# Reading the interface of a minibinder against RimI

The starting design is a 63-residue minibinder that rests two strands, a helix and several loops against its target, the ribosomal protein S18 acetylase RimI from Xanthomonadales.

Target sequence: MHIQAGDTELLIRSAEADDDEFILGLVERLVDFELPKWRKKNVVSEGIRRDLVKHLENQPPGSFLFVAEDAGSGKRLGFLHLQTVTDFFTGHLNCHISDIAVAKGADGQGIGRAMIGYAEDFAREHRCERLTLAVFPGNARARELYEGVGFGVELLRMAKPL

Starting design: GSVSRPRQRLEKEGNIIYYHFLYIDEKGEKREIVVEIDADNFTPNSFADAYEEFLRRADELAQ

Folding the sequences together gives this model.
């Protein structure tokens, strides 16, 4: 799908095996902010990497990975991992953004917003009732983006260190 | 386990969702299986059901 993001025309396409190194290379972007005091960046990033490797090696049903490219140059600029999941309360289908990352140096060009727009279209096309995500409270940049495109807080996951 | 490293993509044309499974069979050969989903009868189980059908067809080809 071709999408305009600022001055950049994006192609958002299904990820292929050749994209694995690019996708895994963006894991550090997913923890590039202040975490809660009981979370260590290296432990969180390693957990994310392990989960992504699992999905790249053996995608479960309803798991879909996409890459955003500059349509002119073919340069890979970001990736998006979507999972269709059954809503615990309704039994209806939701689309969950499991991972969304923009390559370093491509920030501020509307690429994240364009990938969210793609996720919305994907969710509507597949009869999903809601588009959902989880975001760490310290990820101010992502929260600002999500609020700006219409996400609101639905549920707070609380933790008490023991 | 007769399949490894399945990759998944979707393609929709009209009323049909084409669920593509690119995988490596027991002999190490790259294969593709496409399962069709009727979009008019799409349910929360449609992707899981198609995945099971993919596994069934892949297993049958391995015989």
């Amino acid at each position: 799908m071709h999408i305009q993001a600022g001055d950049t025309e994006l192609l958002i396409r299904s990820a292929e095996a050749d994209d694995d190194e690019f996708i895994l290379g963006l894991v550090e972007r997913l923890v590039d902010f202040e975490l809660p005091k009981w979370r260590k960046k290296n432990v969180v990033s390693e957990g994310i990497r392990r989960d992504l490797v699992k999905h790249l090696e053996n995608q479960p049903p309803g798991s879909f990975l996409f890459v955003a490219e500059d349509a002119g140059s073919g340069k890979r600029l970001g990736f998006l991992h979507l999972q269709t999941v059954t809503d615990f309360f309704t039994g209806h289908l939701n689309c969950h953004i499991s991972d969304i990352a923009v390559a370093k140096g491509a920030d501020g060009q509307g690429i994240g917003r364009a990938m969210i727009g793609y996720a919305e279209d994907f969710a509507r096309e597949h009869r999903c009732e809601r588009l959902t995500l989880a975001v760490f409270p310290g990820n101010a940049r992502a929260r600002e983006l999500y609020e700006g495109v219409g996400f609101g807080v639905e549920l707070l996951r609380m933790a008490k260190p023991l | 386990g007769s399949v490894s490293r399945p990759r998944q993509r979707l393609e929709k044309e009209g009323n049909i969702i084409y669920y593509h499974f690119l995988y490596i069979d027991e002999k190490g050969e790259k294969r593709e299986i496409v399962v069709e989903i009727d979009a008019d009868n799409f349910t929360p189980n449609s992707f899981a059901d198609a995945y099971e059908e993919f596994l069934r067809r892949a297993d049958e080809l391995a015989q």

Binder residues 5 to 8 follow target residues L56 to P60, while binder L10, Y19, F42 and F47 cover a patch that includes target F64, L93, F122 and H126. All structures and effects on binding here are computed, not measured. Each mutant is made from and compared with the working design, the best one so far.

## R to V at position 7

Binder R7, on the first strand, forms a salt bridge with target D20, lies against A17 and L56, and hydrogen-bonds to the L56 backbone. Does valine weaken or strengthen the predicted grip?

It weakens it greatly, and the binder cannot be placed reliably. Valine probably lacks both the reach and the charge to anchor here.

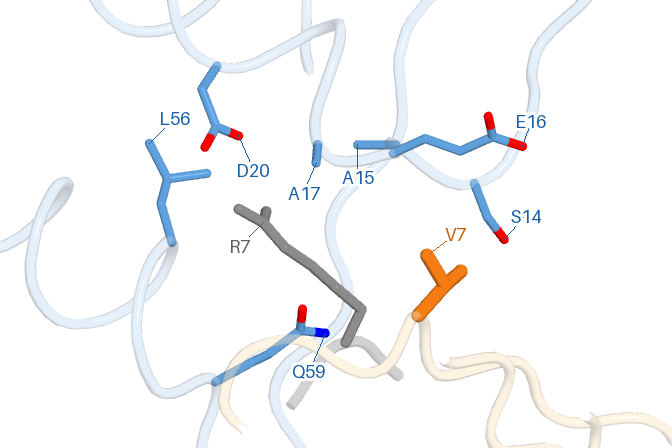
R to V at position 7, with the old side chain gray, the new one orange, and target residues including A17, D20 and L56 blue. The close-ups each come from a single predicted structure, whose polar contacts are dashed; the description keeps to bonds found in a majority of the models.

## R to P at position 7

Does replacing the same arginine, the partner of target D20 and L56, with proline leave predicted affinity intact?

No, it drops sharply, with no dependable binding arrangement. Proline cannot form the salt bridge and may also distort the strand.

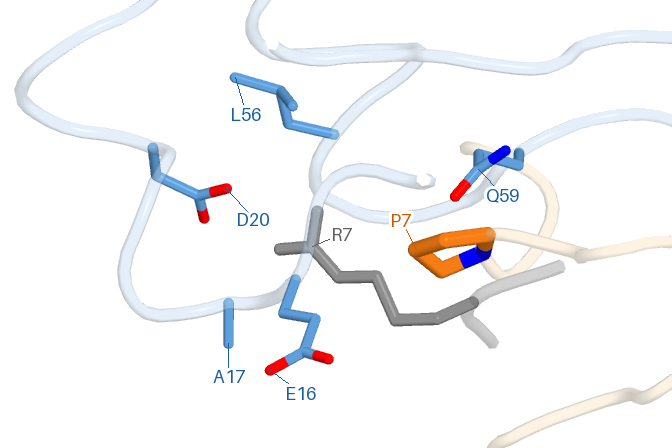
R to P at position 7, laid onto the earlier design's pose near target A17, D20 and L56.

## P to I at position 6

Binder P6, in the opening loop, rests against target N58. How does predicted affinity respond to isoleucine?

It rises, and I6 joins the working design. Binder I6 and R5 gain backbone hydrogen bonds to target N58, and I6 pairs backbone to backbone with Q59. Removing the proline ring frees a backbone NH and relaxes the loop, which likely permits this pairing.

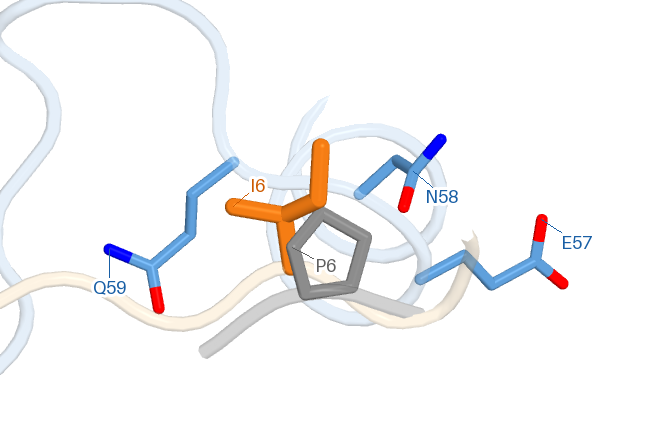
P to I at position 6, beside target E57, N58 and Q59.

## Q to A at position 8

Binder Q8, on the first strand, touches target Q59 and F64 and hydrogen-bonds to the backbone of Q59 and P60. What does alanine do to the modelled interaction?

It tightens it, so A8 is kept. The backbone bond to target Q59 survives, though the glutamine's side-chain contacts go, along with binder R5's bond to target E57 and K12's contact with E125. A small residue may let the strand settle more comfortably.

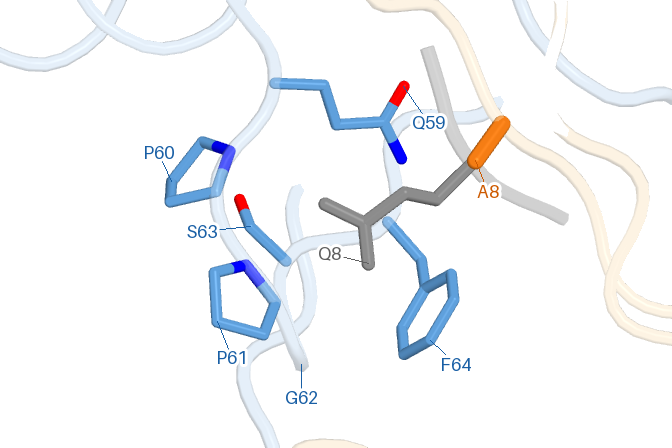
Q to A at position 8, beside target Q59, P60 and F64.

## R to T at position 7

Binder R7 still holds target A17, D20 and L56. Is threonine expected to weaken or strengthen the grip?

The predicted grip is far weaker, and the binder's placement becomes uncertain. R7 stays. A short polar group apparently replaces the long, charged side chain no better than valine or proline does.

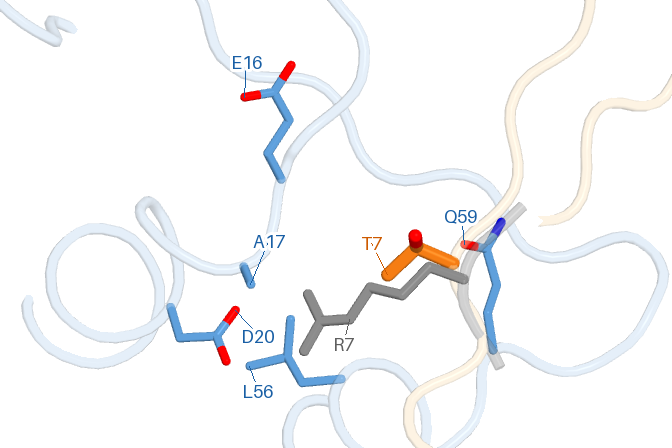
R to T at position 7, near target A17, D20 and L56.

## F to E at position 47

Binder F47 extends from the helix onto target F64, T84 and H126. Does glutamate leave computed affinity intact?

No, it drops. E47 touches target F64 and bonds to the G62 backbone but leaves T84 and H126. New polar contacts elsewhere, including a salt bridge from binder K12 to target E125, seem not to repay putting a charge in a largely nonpolar patch.

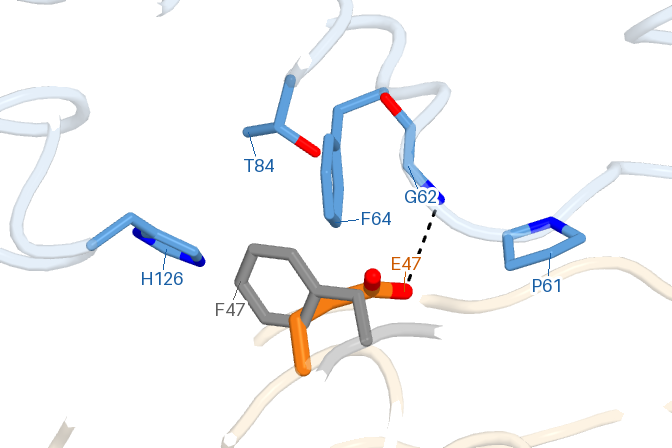
F to E at position 47, among target G62, F64, T84 and H126.

## I to Y at position 6

Binder I6 lies against target N58 and makes backbone bonds with N58 and Q59. What happens to predicted affinity with tyrosine?

It falls steeply, and no trustworthy pose emerges. The bulky ring may keep the two loops from pairing.

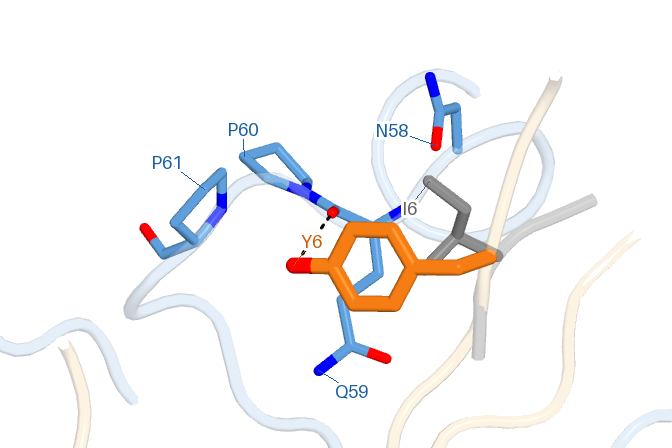
I to Y at position 6, beside target N58 to P61.

## I to H at position 17

Binder I17, on the second strand, only grazes target E125 and H126. What does histidine do to the predicted interaction?

It loosens it. H17 meets target E125 and polar contacts form elsewhere, but binder L10, Y19 and F42 lose their packing against target H126, F64 and L93, respectively. The more polar residue may unsettle this nonpolar cluster.

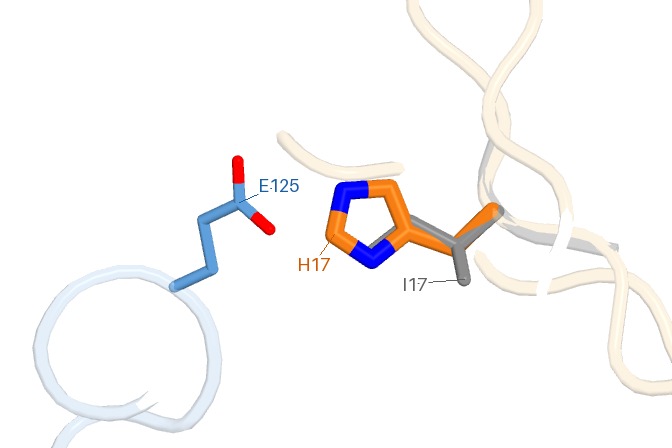
I to H at position 17 near target E125, with the old binder laid onto the new pose.

## R to F at position 9

Binder R9, on the first strand, only brushes target S14. Does phenylalanine weaken or strengthen the computed grip?

It strengthens it, and F9 is carried forward. The ring makes equally little contact with target S14. Binder F47 gains contact with target G62, while Y51 loses a bond to the Q59 backbone. These contacts do not clearly explain the gain.

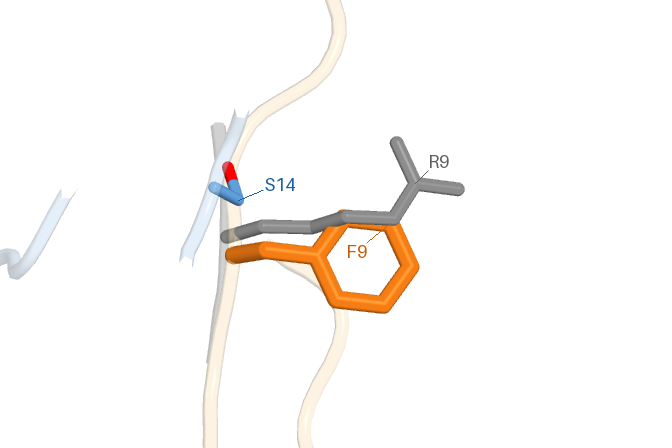
R to F at position 9, near target S14.

## F to L at position 47

Binder F47 now covers target G62, F64, T84 and H126. Is predicted affinity preserved with leucine?

No, it drops a long way. L47 reaches only target F64 and T84, and binder Y19 loses its bond to target G62. Together with the glutamate result, this suggests that the site needs the breadth of a ring as well as nonpolar character.

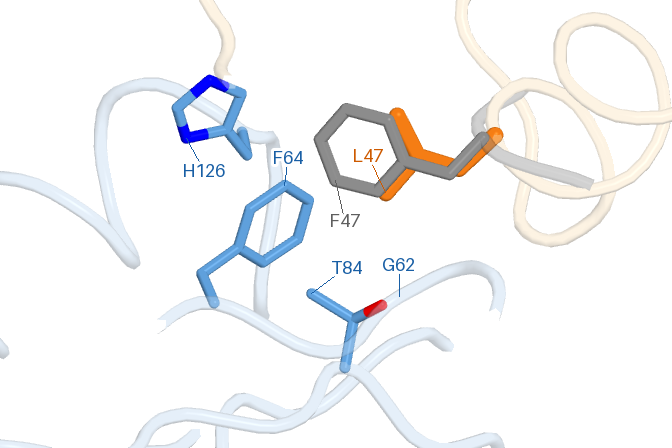
F to L at position 47, among target G62, F64, T84 and H126.

## F to N at position 9

Binder F9 has only marginal contact with target S14. How does asparagine affect predicted affinity?

It falls sharply. N9 remains just as peripheral, while binder D40 loses a backbone bond to target R127 and Y51 regains its bond to Q59. Contacts explain little, but asparagine generally suits strands less well than arginine or phenylalanine and may destabilize this one.

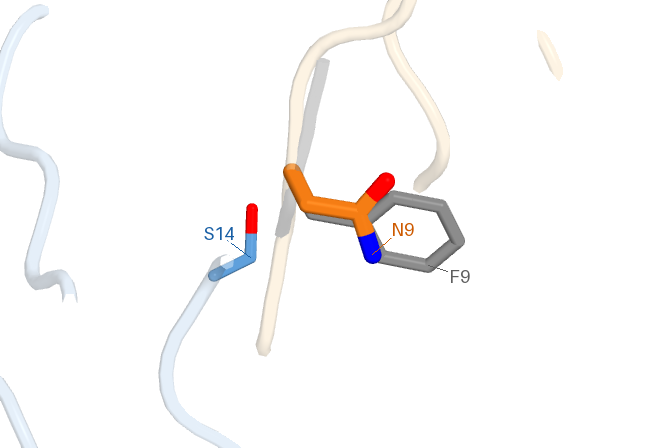
F to N at position 9, near target S14.

## Y to L at position 19

Binder Y19, on the second strand, leans on target F64 and hydrogen-bonds to the G62 backbone. What does leucine do to the modelled interaction?

It loosens it. L19 scarcely reaches target F64, the G62 bond is gone, and binder L10 loses contact with target H126. Tyrosine probably suits this site by supplying both a ring and a hydroxyl.

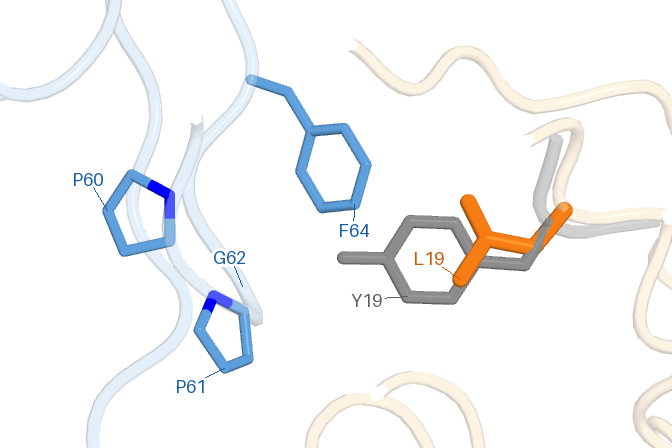
Y to L at position 19, near target G62 and F64.

## F to L at position 9, L to Y at position 10, A to G at position 39

Binder F9 skims target S14, its strand neighbor L10 sits against target F64, F122 and H126, and binder loop residue A39 just reaches target R127. Do these changes together weaken or strengthen the predicted grip?

They weaken it, and none is kept. L9 touches target S14, Y10 adds F66 and a backbone bond to S14, and the G39 backbone bonds to R127. However, binder Y19 and D40 lose their bonds to target G62 and R127, and F42 leaves L93. The larger Y10 may displace its neighbors, but no single change can be blamed.

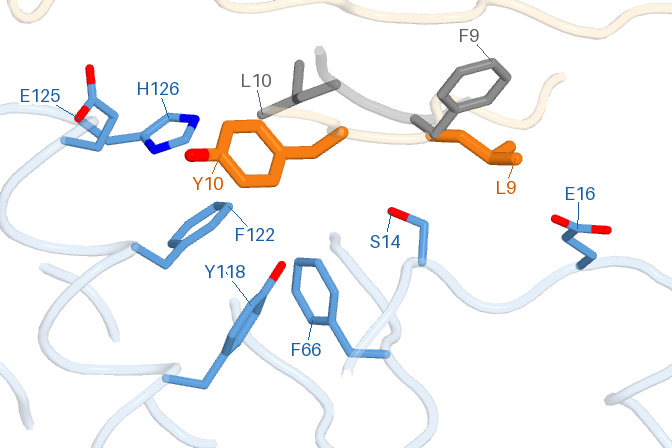
L to Y at position 10 and F to L at position 9, near target S14, F66, F122 and H126.

## K to R at position 12, A to L at position 39, A to E at position 48

Binder K12 on the first strand, A39 in a loop and A48 on the helix lightly touch target E125, R127 and P61, respectively. Does changing all three leave predicted affinity where it was?

No, it increases, and all three enter the working design. R12 lies against target E125, forming a salt bridge and a hydrogen bond to its backbone. L39 rests on target R127 and makes a backbone bond to it, while E48 hardly engages P61. Nearby packing also rearranges. R12 and L39 are plausible contributors, though neither is tested alone.

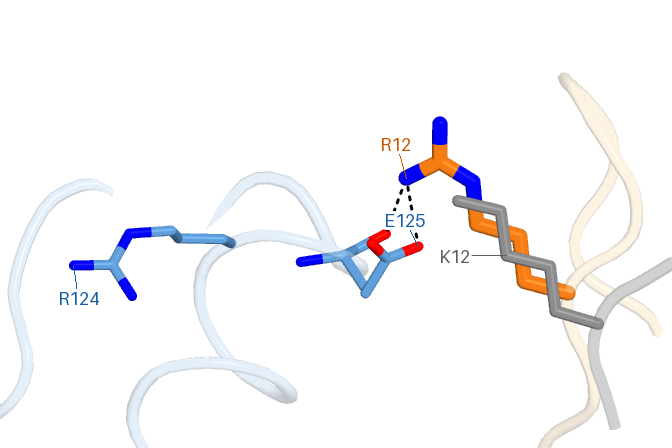
K to R at position 12, beside target R124 and E125.

## L to F at position 10

Binder L10 nestles among target F64, F122 and H126. Which way does predicted affinity move with phenylalanine?

It falls greatly. F10 keeps those partners and adds target F66, but binder R12 loses its salt bridge to target E125, and Y19 its bond to G62. The ring may wedge the surfaces apart, which would also fit the mutant containing Y10.

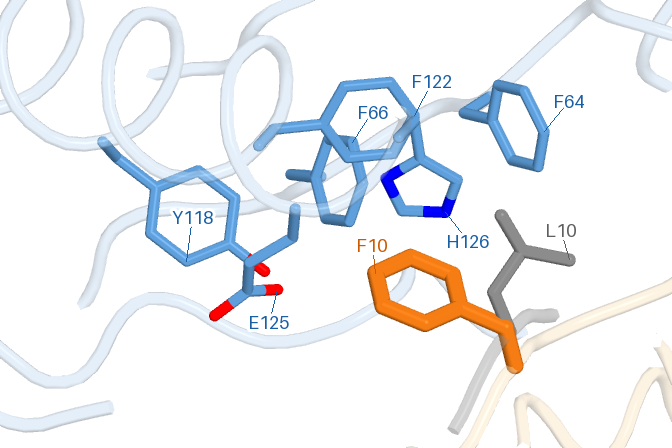
L to F at position 10, among target F64, F66, F122 and H126.

## A to I at position 8

Binder A8 holds target Q59 through a backbone hydrogen bond. What does isoleucine do to the computed interaction?

It loosens it severely. I8 keeps the bond and presses on target Q59, but binder L10 leaves target H126, and R12 and Y19 lose their bonds to the target backbone. The branched side chain probably shifts the strand.

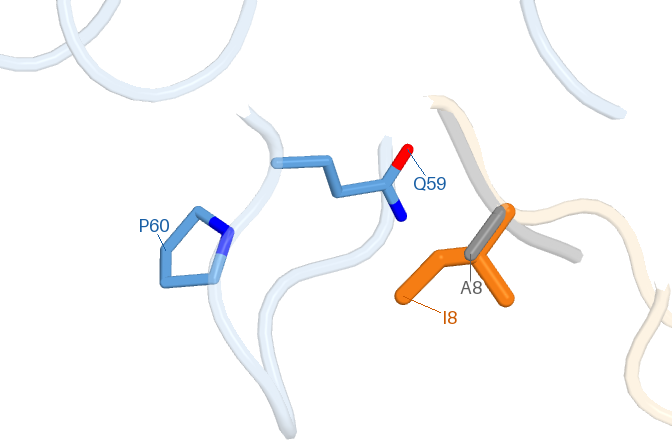
A to I at position 8, beside target Q59 and P60.

## I to M at position 6

Binder I6 contacts target N58 and makes backbone bonds with N58 and Q59. Does methionine weaken or strengthen the predicted grip?

It weakens it. M6 keeps the backbone pairing with target Q59 and lies against that residue, but both it and binder R5 lose their bonds to target N58. Compact, branched isoleucine may hold the loop in shape better than flexible methionine.

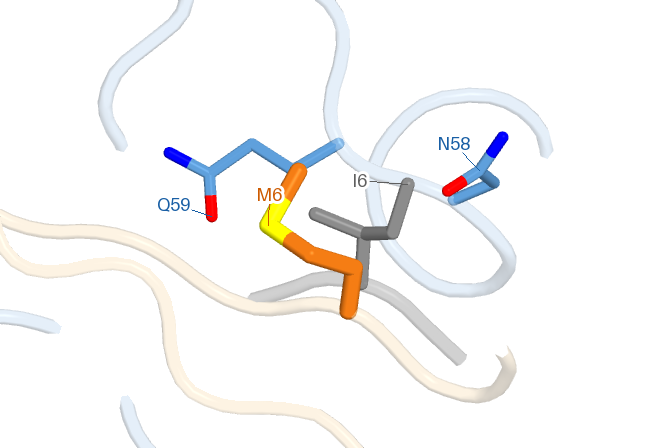
I to M at position 6, beside target N58 and Q59.

## A to L at position 8

Binder A8 meets target Q59 through its backbone. Does leucine leave expected affinity intact?

No, it drops steeply. L8 retains the bond and adds packing against target Q59, but binder R12 loses its packing and salt bridge with target E125. Alanine outperforms glutamine, isoleucine and leucine, suggesting that there is little room here.

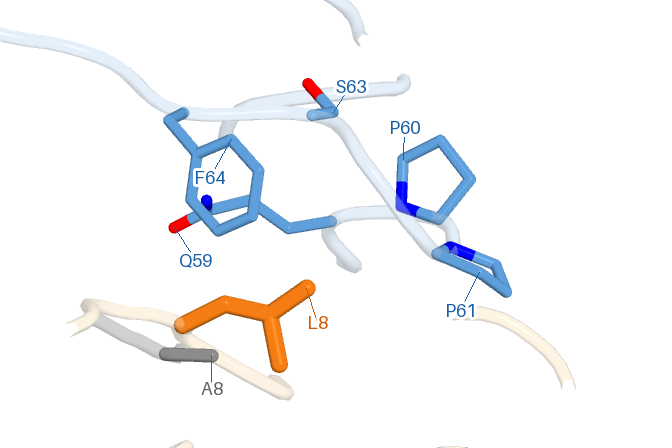
A to L at position 8, near target Q59, P60 and F64.

## The final design and what RimI favors

The best design overall carries I6, A8, F9, R12, L39 and E48. It is predicted to bind far better than the start, and its interface is modelled with confidence.

Final design: GSVSRIRAFLEREGNIIYYHFLYIDEKGEKREIVVEIDLDNFTPNSFEDAYEEFLRRADELAQ

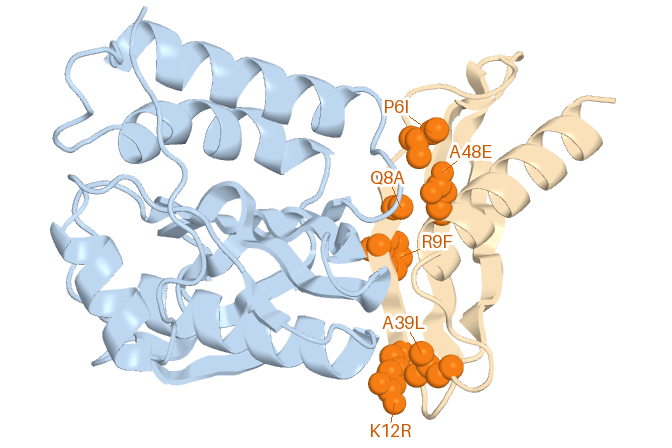
The whole final complex, with the target pale blue, the binder pale orange, and side chains that differ from the start as orange spheres.

The predictions favor a binder anchored by arginine at position 7, reaching target D20 and the L56 backbone. On either side, isoleucine at 6 and a small alanine at 8 suit backbone bonding to target N58 and Q59.

Across the patch around target F64 and H126, they favor nonpolar side chains of fitting size: leucine at 10, isoleucine at 17 and phenylalanine at 47, with tyrosine at 19 adding a bond to target G62. Phenylalanine is preferred at 9 despite its scant contact. Binder R12 and L39 engage target E125 and R127, though their support comes only as a set with E48.

The predictions argue against short replacements at 7, proline, tyrosine or methionine at 6, extra bulk at 8 or 10, asparagine at 9, histidine at 17, and removing the rings at 19 or 47. They favor side chains that fit without disturbing their neighbors, since an added local contact often comes with losses elsewhere.